The starting design is a 78-residue minibinder against a DUF4296 domain-containing protein from Bacteroidota.

Target sequence: MTNKLFVFFLTLALVAGCGPVEENKSKKIPQNILNLDKMAELIADLQIAESVLNELQRNGEYDKSKAATLMSSIFETNGITQQAFDESRLFYENNPHLYELVYEKVITLLTEKQTELTVKAQKDSVLRKMPLPQ

Starting binder sequence: SALERLARYIGILIDRLQRRYKSSKKGKKKFPRFPSFPFFDDVIDDDPNFPSISDEFTGDDDSDDILFAAITFLRENK

In silico complex, binder last:
């Protein structure tokens, strides 16, 4: 008699573990929109590029050809068109909670890229050897 | 040295973005916009320290080297 009730409890516990969370429908990114990871990667690269272009402008060495070369390189490397990026930016502007998640990912990615660059710079300095380059 | 300057630019960028993120959490500022062709000035004008990067770094005649270093690094990073 009690065996059937016990089996039902075990069955219910299994079902409760699987679920409606997978439907995560409207919170999911539409298929034509860059997902959080791709959007963040592209944003991180574009922010780095902006920093470089700003430095060139301050030094009087900015021109549109340099900017176009750098920006084209980023879009090509990520495999993303500017139009796809522009459409995604509009989507995230209308979804501030998702945009905040992208922003957090961008900061994390930039931190990782900075660490990679610091390591590369140290290796390059060791290869060139001391004495100190001015 | 171009790699060192690029790493320092990223450090300044991180600090600026973190400050803006904290302000956004308080509801004070919006997140920074991306540059779109042909414009990127909105982010630059919002932080005076950012335009002073050349003052923080001992500048060299390596402007094309920084552009090349950035392109190479971003390509290698995927």
């Amino acid at each position: 008699m009690t065996n059937k009730l016990f089996v039902f409890f075990l069955t219910l516990a299994l079902v409760a573990g699987c679920g409606p969370v997978e439907e995560n429908k409207s919170k999911k990114i539409p298929q034509n929109i860059l997902n959080l990871d791709k959007m963040a990667e592209l944003i991180a690269d574009l922010q780095i590029a902006e920093s470089v272009l700003n430095e060139l402008q301050r030094n009087g060495e900015y021109d549109k050809s340099k900017a176009a070369t750098l920006m084209s390189s980023i879009f090509e490397t990520n495999g993303i068109t500017q139009q796809a990026f522009d459409e995604s930016r509009l989507f995230y502007e209308n979804n501030p909670h998702l945009y905040e998640l992208v922003y957090e990912k961008v900061i994390t990615l930039l931190t990782e890229k900075q660490t990679e660059l610091t390591v590369k710079a140290q290796k390059d300095s060791v290869l060139r050897k001391m004495p100190l380059p001015q | 040295s171009a790699l060192e300057r690029l790493a320092r630019y990223i450090g300044i960028l991180i600090d600026r973005l973190q400050r803006r993120y904290k302000s956004s959490k308080k509801g004070k500022k919006k997140f920074p916009r991306f540059p779109s062709f042909p414009f990127f000035d909105d982010v630059i004008d919002d932080d005076p320290n950012f335009p002073s990067i050349s003052d923080e770094f001992t500048g060299d005649d390596d402007s094309d080297d920084i552009l090349f270093a950035a392109i190479t690094f971003l390509r290698e990073n995927k």

The binder sits on a largely helical surface. Its first helix lays Leu3, Ile10, Leu13, Ile14, Leu17 and Tyr21 along the target, mainly between Glu100 and Ala121. Its last helix brings Leu67, Phe73 and Leu74 against target residues including Leu70, Leu117 and Ile48. The long stretch between them makes scattered contacts.

Nothing here is measured in a lab: the structures, and the verdict on each mutation, come from computational prediction. Each variant is built on and compared with the current lead, initially the starting design.

## Variant 1: Y21G

With Y21G, the modelled interface deteriorates. Tyr21, in the binder's first helix, hydrogen-bonds to the target's Glu100 and Glu104 and rests its ring against Tyr103. Glycine keeps none of this, the binder shifts, and its Lys25 loses a salt bridge to Glu100. Tyrosine probably suits this spot because it offers both a flat surface and a hydrogen bond donor.

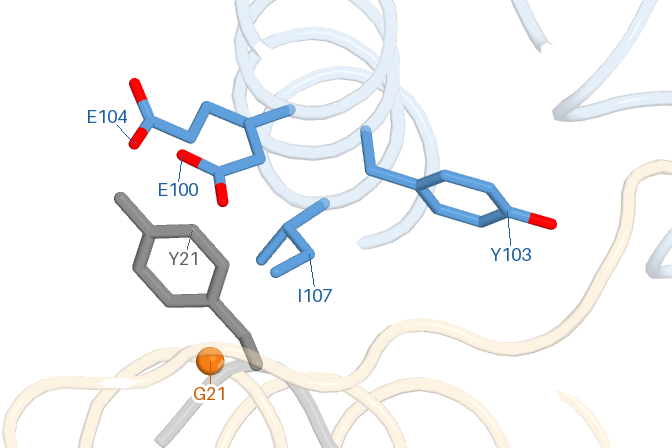
Y21G near target Glu100, Tyr103, Glu104 and Ile107, with the old side chain in gray, the new in orange and target residues in blue. In every panel, a dashed line is a polar contact in that particular model; a bond that most other predictions lack is treated as absent in the text.

## Variant 2: L3F

L3F leaves the modelled interface essentially unchanged. Near the start of the first helix, phenylalanine covers the same target residues as leucine: Leu117, Lys120 and Ala121. The patch seems to accept either hydrophobic shape without rewarding the extra bulk. Leucine stays.

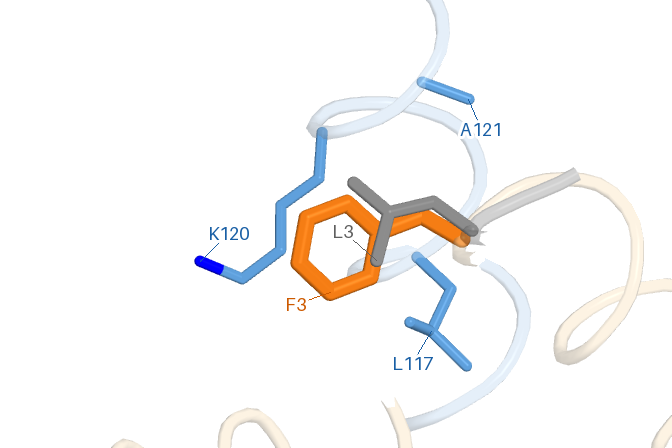
L3F beside target Leu117, Lys120 and Ala121.

## Variant 3: F50K

The modelled interface improves with F50K. Neither side chain at this binder loop position holds a lasting contact with the target. The gains lie elsewhere: binder Phe37 settles against the target's Gln47, and Phe39 meets Glu50, adding a backbone hydrogen bond. Binder Tyr9 meanwhile loses its hydrogen bond to target Glu55.

Replacing an unused hydrophobic group with a charged one may favor a different arrangement of the binder's middle, though the contacts do not establish the cause. This variant becomes the current lead.

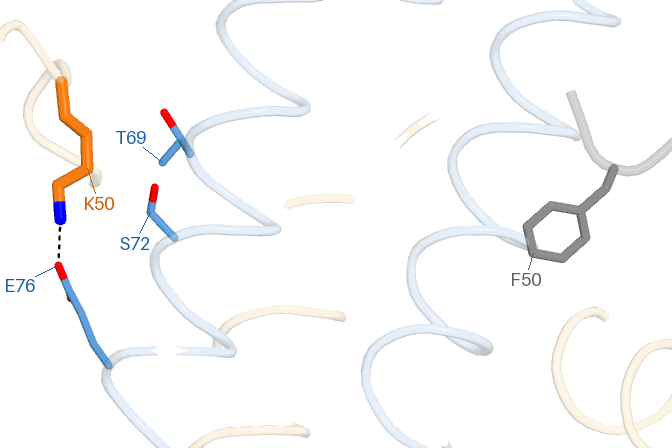
F50K near target Thr69, Ser72 and Glu76, with the old binder overlaid on the new pose.

## Variant 4: E76K

E76K makes the modelled interface deteriorate. Glu76, in the binder's last helix, forms a salt bridge with the target's Lys120. Reversing the charge removes that attraction, and lysine finds no other partner. An acidic side chain appears to be the better match here.

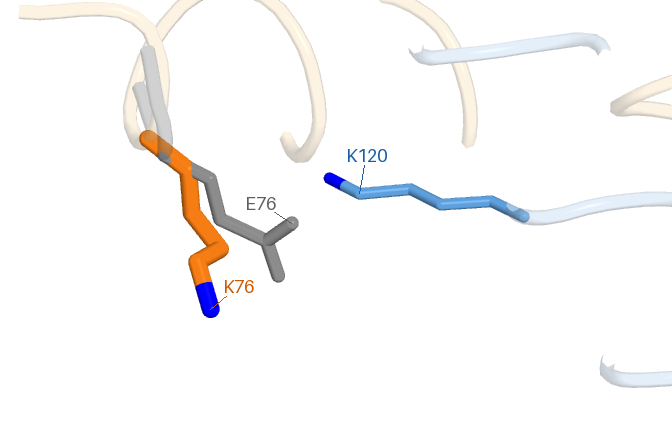
E76K beside target Lys120.

## Variant 5: F37H

When F37H is introduced, the modelled interface deteriorates. From the loop before the binder's second helix, Phe37 lies against target Leu46, Gln47, Glu50 and Phe85. Histidine maintains none of these contacts, and neighboring Phe39 loses its backbone hydrogen bond to Glu50. Although also aromatic, histidine is smaller and more polar, which likely suits the leucine and phenylalanine surface poorly.

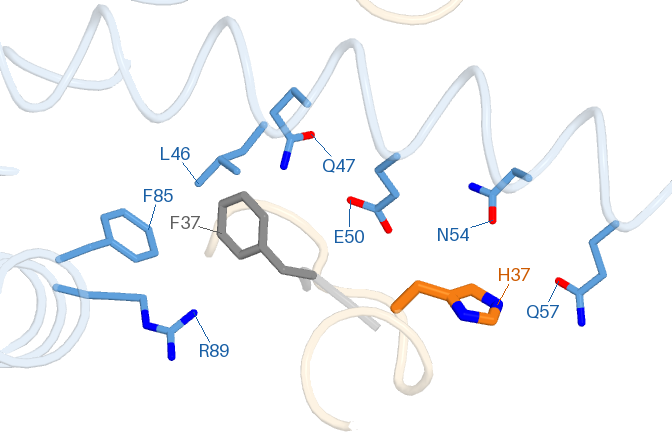
F37H with target residues including Leu46, Gln47, Glu50 and Phe85.

## Variant 6: V43G

The modelled interface deteriorates under V43G. Val43, in the binder's second helix, fits against target Lys64, Ala67 and Ala68, while glycine makes no persistent contact. Binder Pro35, Phe39 and Phe40 also lose backbone hydrogen bonds to the target's Gln47 and Glu50. Removing a nonpolar anchor and adding flexibility may together loosen the whole segment.

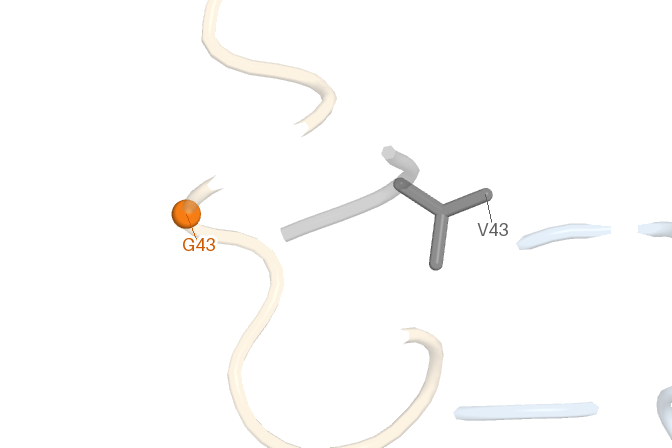
V43G, with the old binder overlaid on the new pose and no target residue near enough to draw.

## Variant 7: L13E

For L13E, the modelled interface deteriorates. Leu13, midway along the first helix, touches the target's Gln47, Ile48 and Leu110. Glutamate gains a hydrogen bond to Gln47 but gives up both hydrophobic partners. The new bond probably cannot repay the lost packing and the cost of bringing a charge into nonpolar surroundings.

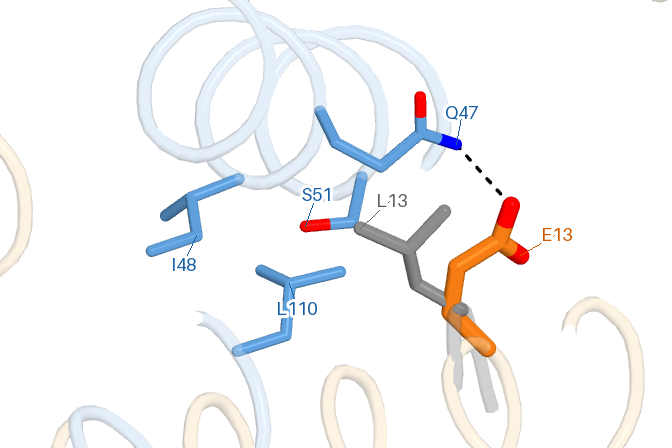
L13E among target Gln47, Ile48, Ser51 and Leu110.

## Variant 8: F34I

F34I causes the modelled interface to deteriorate. The binder's loop residue Phe34 reaches target Ile43, Tyr99, Val102, Tyr103 and Val106. Isoleucine keeps Ile43 and Tyr99 and picks up Arg89, but loses the rest. Hydrophobicity alone seems insufficient, as a shorter, branched side chain does not span the site the way the ring does.

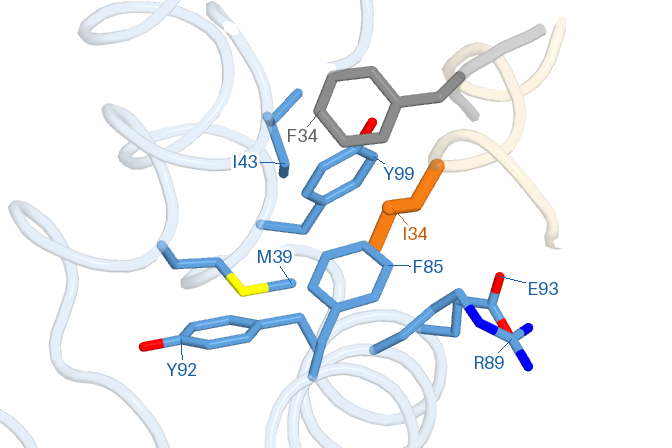
F34I near target residues including Ile43, Arg89 and Tyr99, with the old binder overlaid on the new pose.

## Variant 9: R20Y

With R20Y, the modelled interface deteriorates. Arg20, in the first helix, only grazes the target's Tyr103, and tyrosine establishes no regular contact. Binder Pro35 loses its backbone hydrogen bond to target Gln47, but the local contacts offer no clear explanation.

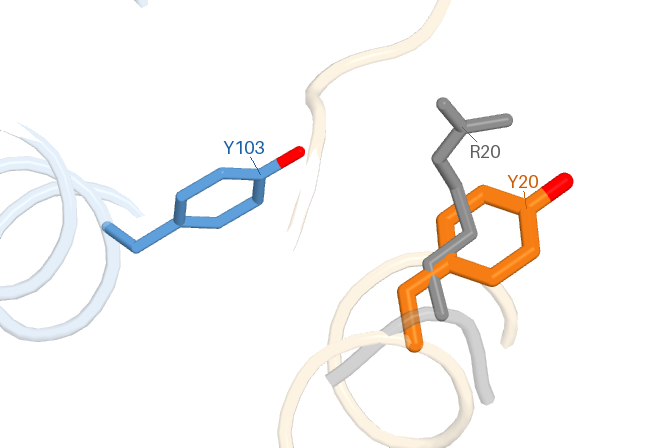
R20Y near target Tyr103.

## Variant 10: F40N

The modelled interface deteriorates sharply with F40N. In the current lead, Phe40 of the second helix nestles against target Met71, Phe75 and Phe85, while its backbone hydrogen-bonds to Glu50. Asparagine retains none of this. The binder shifts, and its Pro35 and Phe37 lose their hold on target Gln47. A small polar amide is probably a poor substitute for a ring in this hydrophobic cluster, which appears to anchor the surrounding segment.

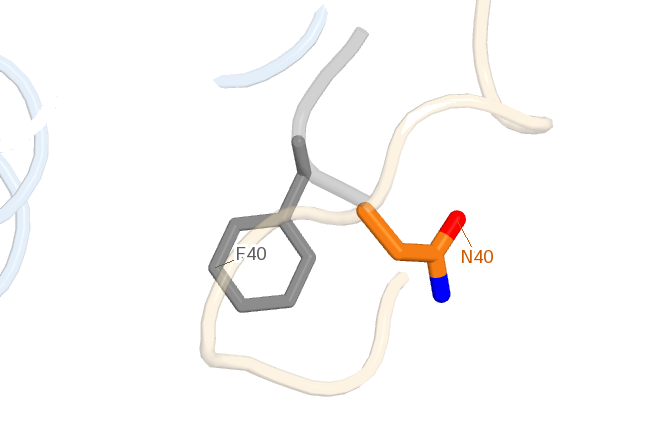
F40N, with the old binder overlaid on the new pose and no target residue within drawing range.

## Variant 11: I44V

After I44V, the modelled interface is much the same. Both side chains at this second-helix position touch the target's Gln82, so isoleucine's extra carbon seems to add little. The current lead keeps Ile44.

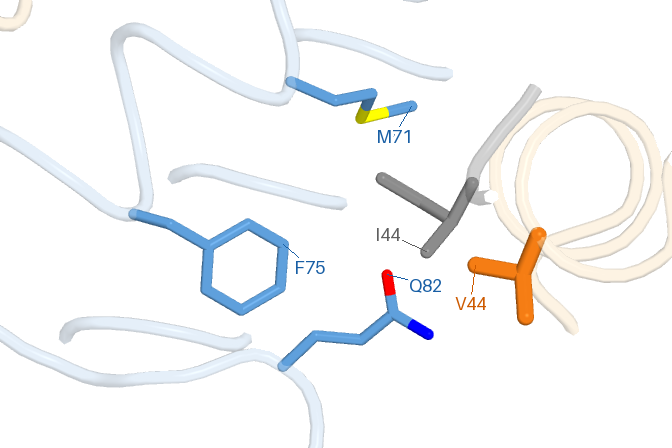
I44V near target Met71, Phe75 and Gln82.

## Variant 12: P38K

P38K improves the modelled interface. Pro38, at the start of the binder's second helix, only brushes the target's Glu50. Lysine hydrogen-bonds to Glu50 through its backbone and also forms a hydrogen bond with target Gln57.

Proline lacks a backbone NH, so replacing it supplies a donor. Lys38 now joins Phe39 and Phe40 in bonding to Glu50, a pattern consistent with a carboxylate capping the start of a helix. The benefit may therefore owe as much to removing proline as to adding lysine. The current lead now carries F50K+P38K.

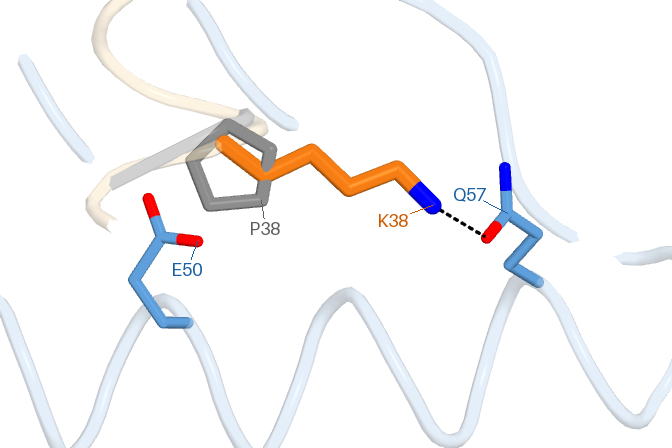
P38K beside target Glu50 and Gln57.

## Variant 13: L74K

Under L74K, the modelled interface deteriorates markedly. Leu74, in the binder's last helix, sits against target Asp45, Ile48 and Ile74. Lysine gains a salt bridge to Asp45 and a hydrogen bond to target Asn78, but abandons both isoleucines and comes near the target's positively charged Lys113. Binder Leu3 and Ala7 also lose contact with target Leu117. Lost hydrophobic packing, perhaps compounded by repulsion, appears to outweigh the new polar bonds.

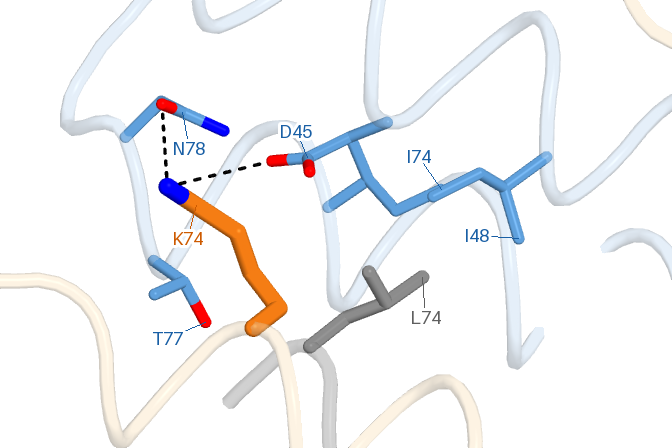
L74K among target Asp45, Ile48, Ile74, Thr77 and Asn78.

## Variant 14: P51A

The modelled interface holds about level with P51A. Pro51, in the binder's third helix, has only marginal contact with the target's Ala68, and alanine makes no lasting one. Unlike at position 38, replacing proline creates no hydrogen bond to the target. The mutation is not kept.

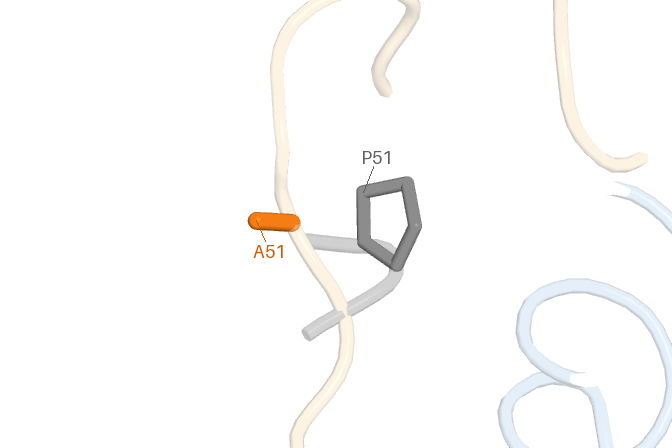
P51A, with the old binder overlaid on the new pose and no target residue close enough to show.

## Variant 15: L17V

With L17V, the modelled interface deteriorates. In the first helix, both leucine and valine touch target Tyr103 and Ile107 and accept a backbone hydrogen bond from Tyr103. Nearby, however, binder Phe31, Pro32 and Phe34 lose contacts with target His97, Glu100 and Val102, respectively. Valine is shorter and less suited to helices, so it may fill the site less well, although its own unchanged partners leave this uncertain.

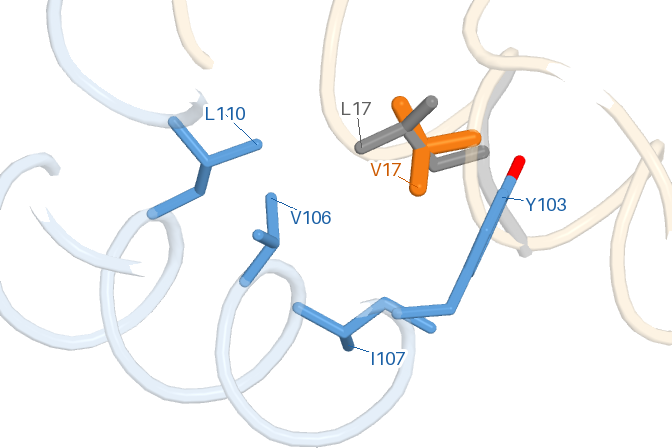
L17V beside target Tyr103, Val106, Ile107 and Leu110.

## Variant 16: E4D

E4D makes no appreciable difference to the modelled interface. Either acidic residue, early in the first helix, merely skims the target's Ala121, so side-chain length probably matters little. Glu4 remains.

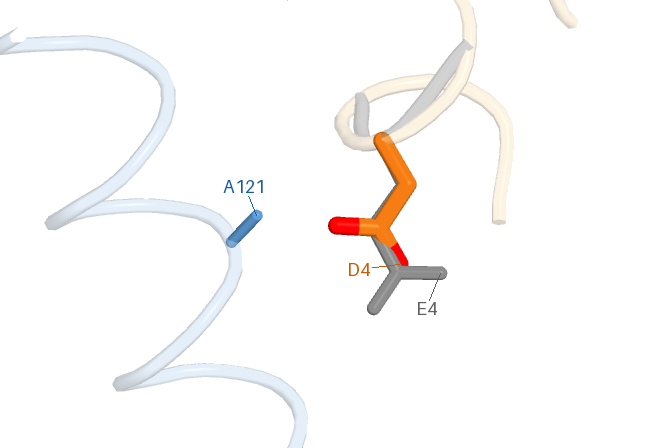
E4D near target Ala121.

## Variant 17: D41E

The modelled interface is about as good with D41E as without it. From the binder's second helix, aspartate and glutamate each form a salt bridge with the target's Arg89, whose flexible side chain can presumably accommodate either length. The current lead keeps Asp41.

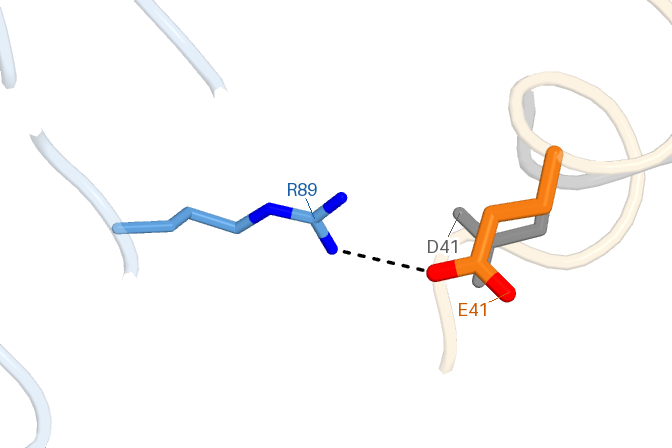
D41E beside target Arg89.

## Variant 18: L17Q

With L17Q, the modelled interface deteriorates steeply. Glutamine preserves the backbone hydrogen bond to target Tyr103 and adds another bond to it, but loses leucine's contact with Ile107. Binder Tyr21 loses its hydrogen bond to target Glu100, and Phe31 leaves target Pro96 and His97. Taken with L17V, this suggests that the site prefers leucine's size and nonpolar character, with polarity costing more than shortening.

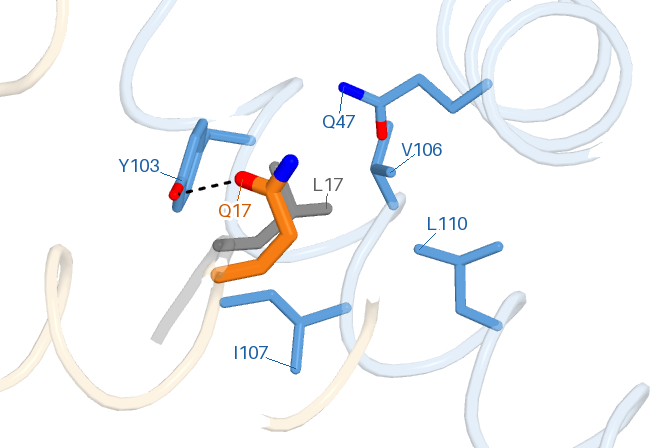
L17Q among target Gln47, Tyr103, Val106, Ile107 and Leu110.

## The final design and what the target favors

The best design overall carries F50K+P38K. Its modelled interface is greatly improved over the start and is predicted with confidence, though whether it really binds is unknown.

Final binder sequence: SALERLARYIGILIDRLQRRYKSSKKGKKKFPRFPSFKFFDDVIDDDPNKPSISDEFTGDDDSDDILFAAITFLRENK

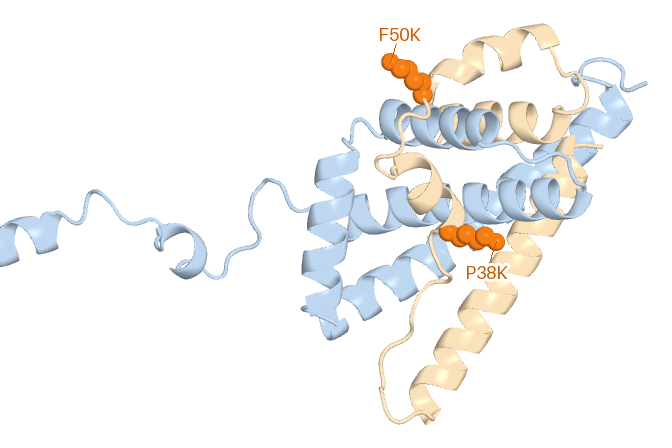
The final complex, with the target in pale blue, the binder in pale orange and the side chains that differ from the start as orange spheres.

The predictions favor well-fitted hydrophobic anchors. Binder Leu13 and Leu74 flank the target's Ile48, and Leu17 covers Tyr103 and Ile107. Phenylalanines at binder positions 34, 37 and 40 engage the target surfaces around Tyr99, Leu46 and Met71, respectively, with Phe40 especially sensitive to replacement. Binder Val43 adds a compact nonpolar contact against target Ala67 and Ala68.

Around these anchors, the models favor backbone donors at binder positions 38 to 40 facing target Glu50, tyrosine at 21 for Glu100 and Glu104, and an acid at 76 for Lys120. Either acid serves at 41, opposite target Arg89. Lysine is preferred to phenylalanine at 50 despite making no steady contact, while positions 3, 4, 44 and 51 tolerate the substitutions tried.

The predictions argue against proline at 38, glycine at 21 or 43, a positive charge at 76, tyrosine in place of Arg20, and smaller side chains at 17 or 34. Above all, they disfavor trading a hydrophobic anchor for a polar or charged residue, even when that adds a hydrogen bond or salt bridge.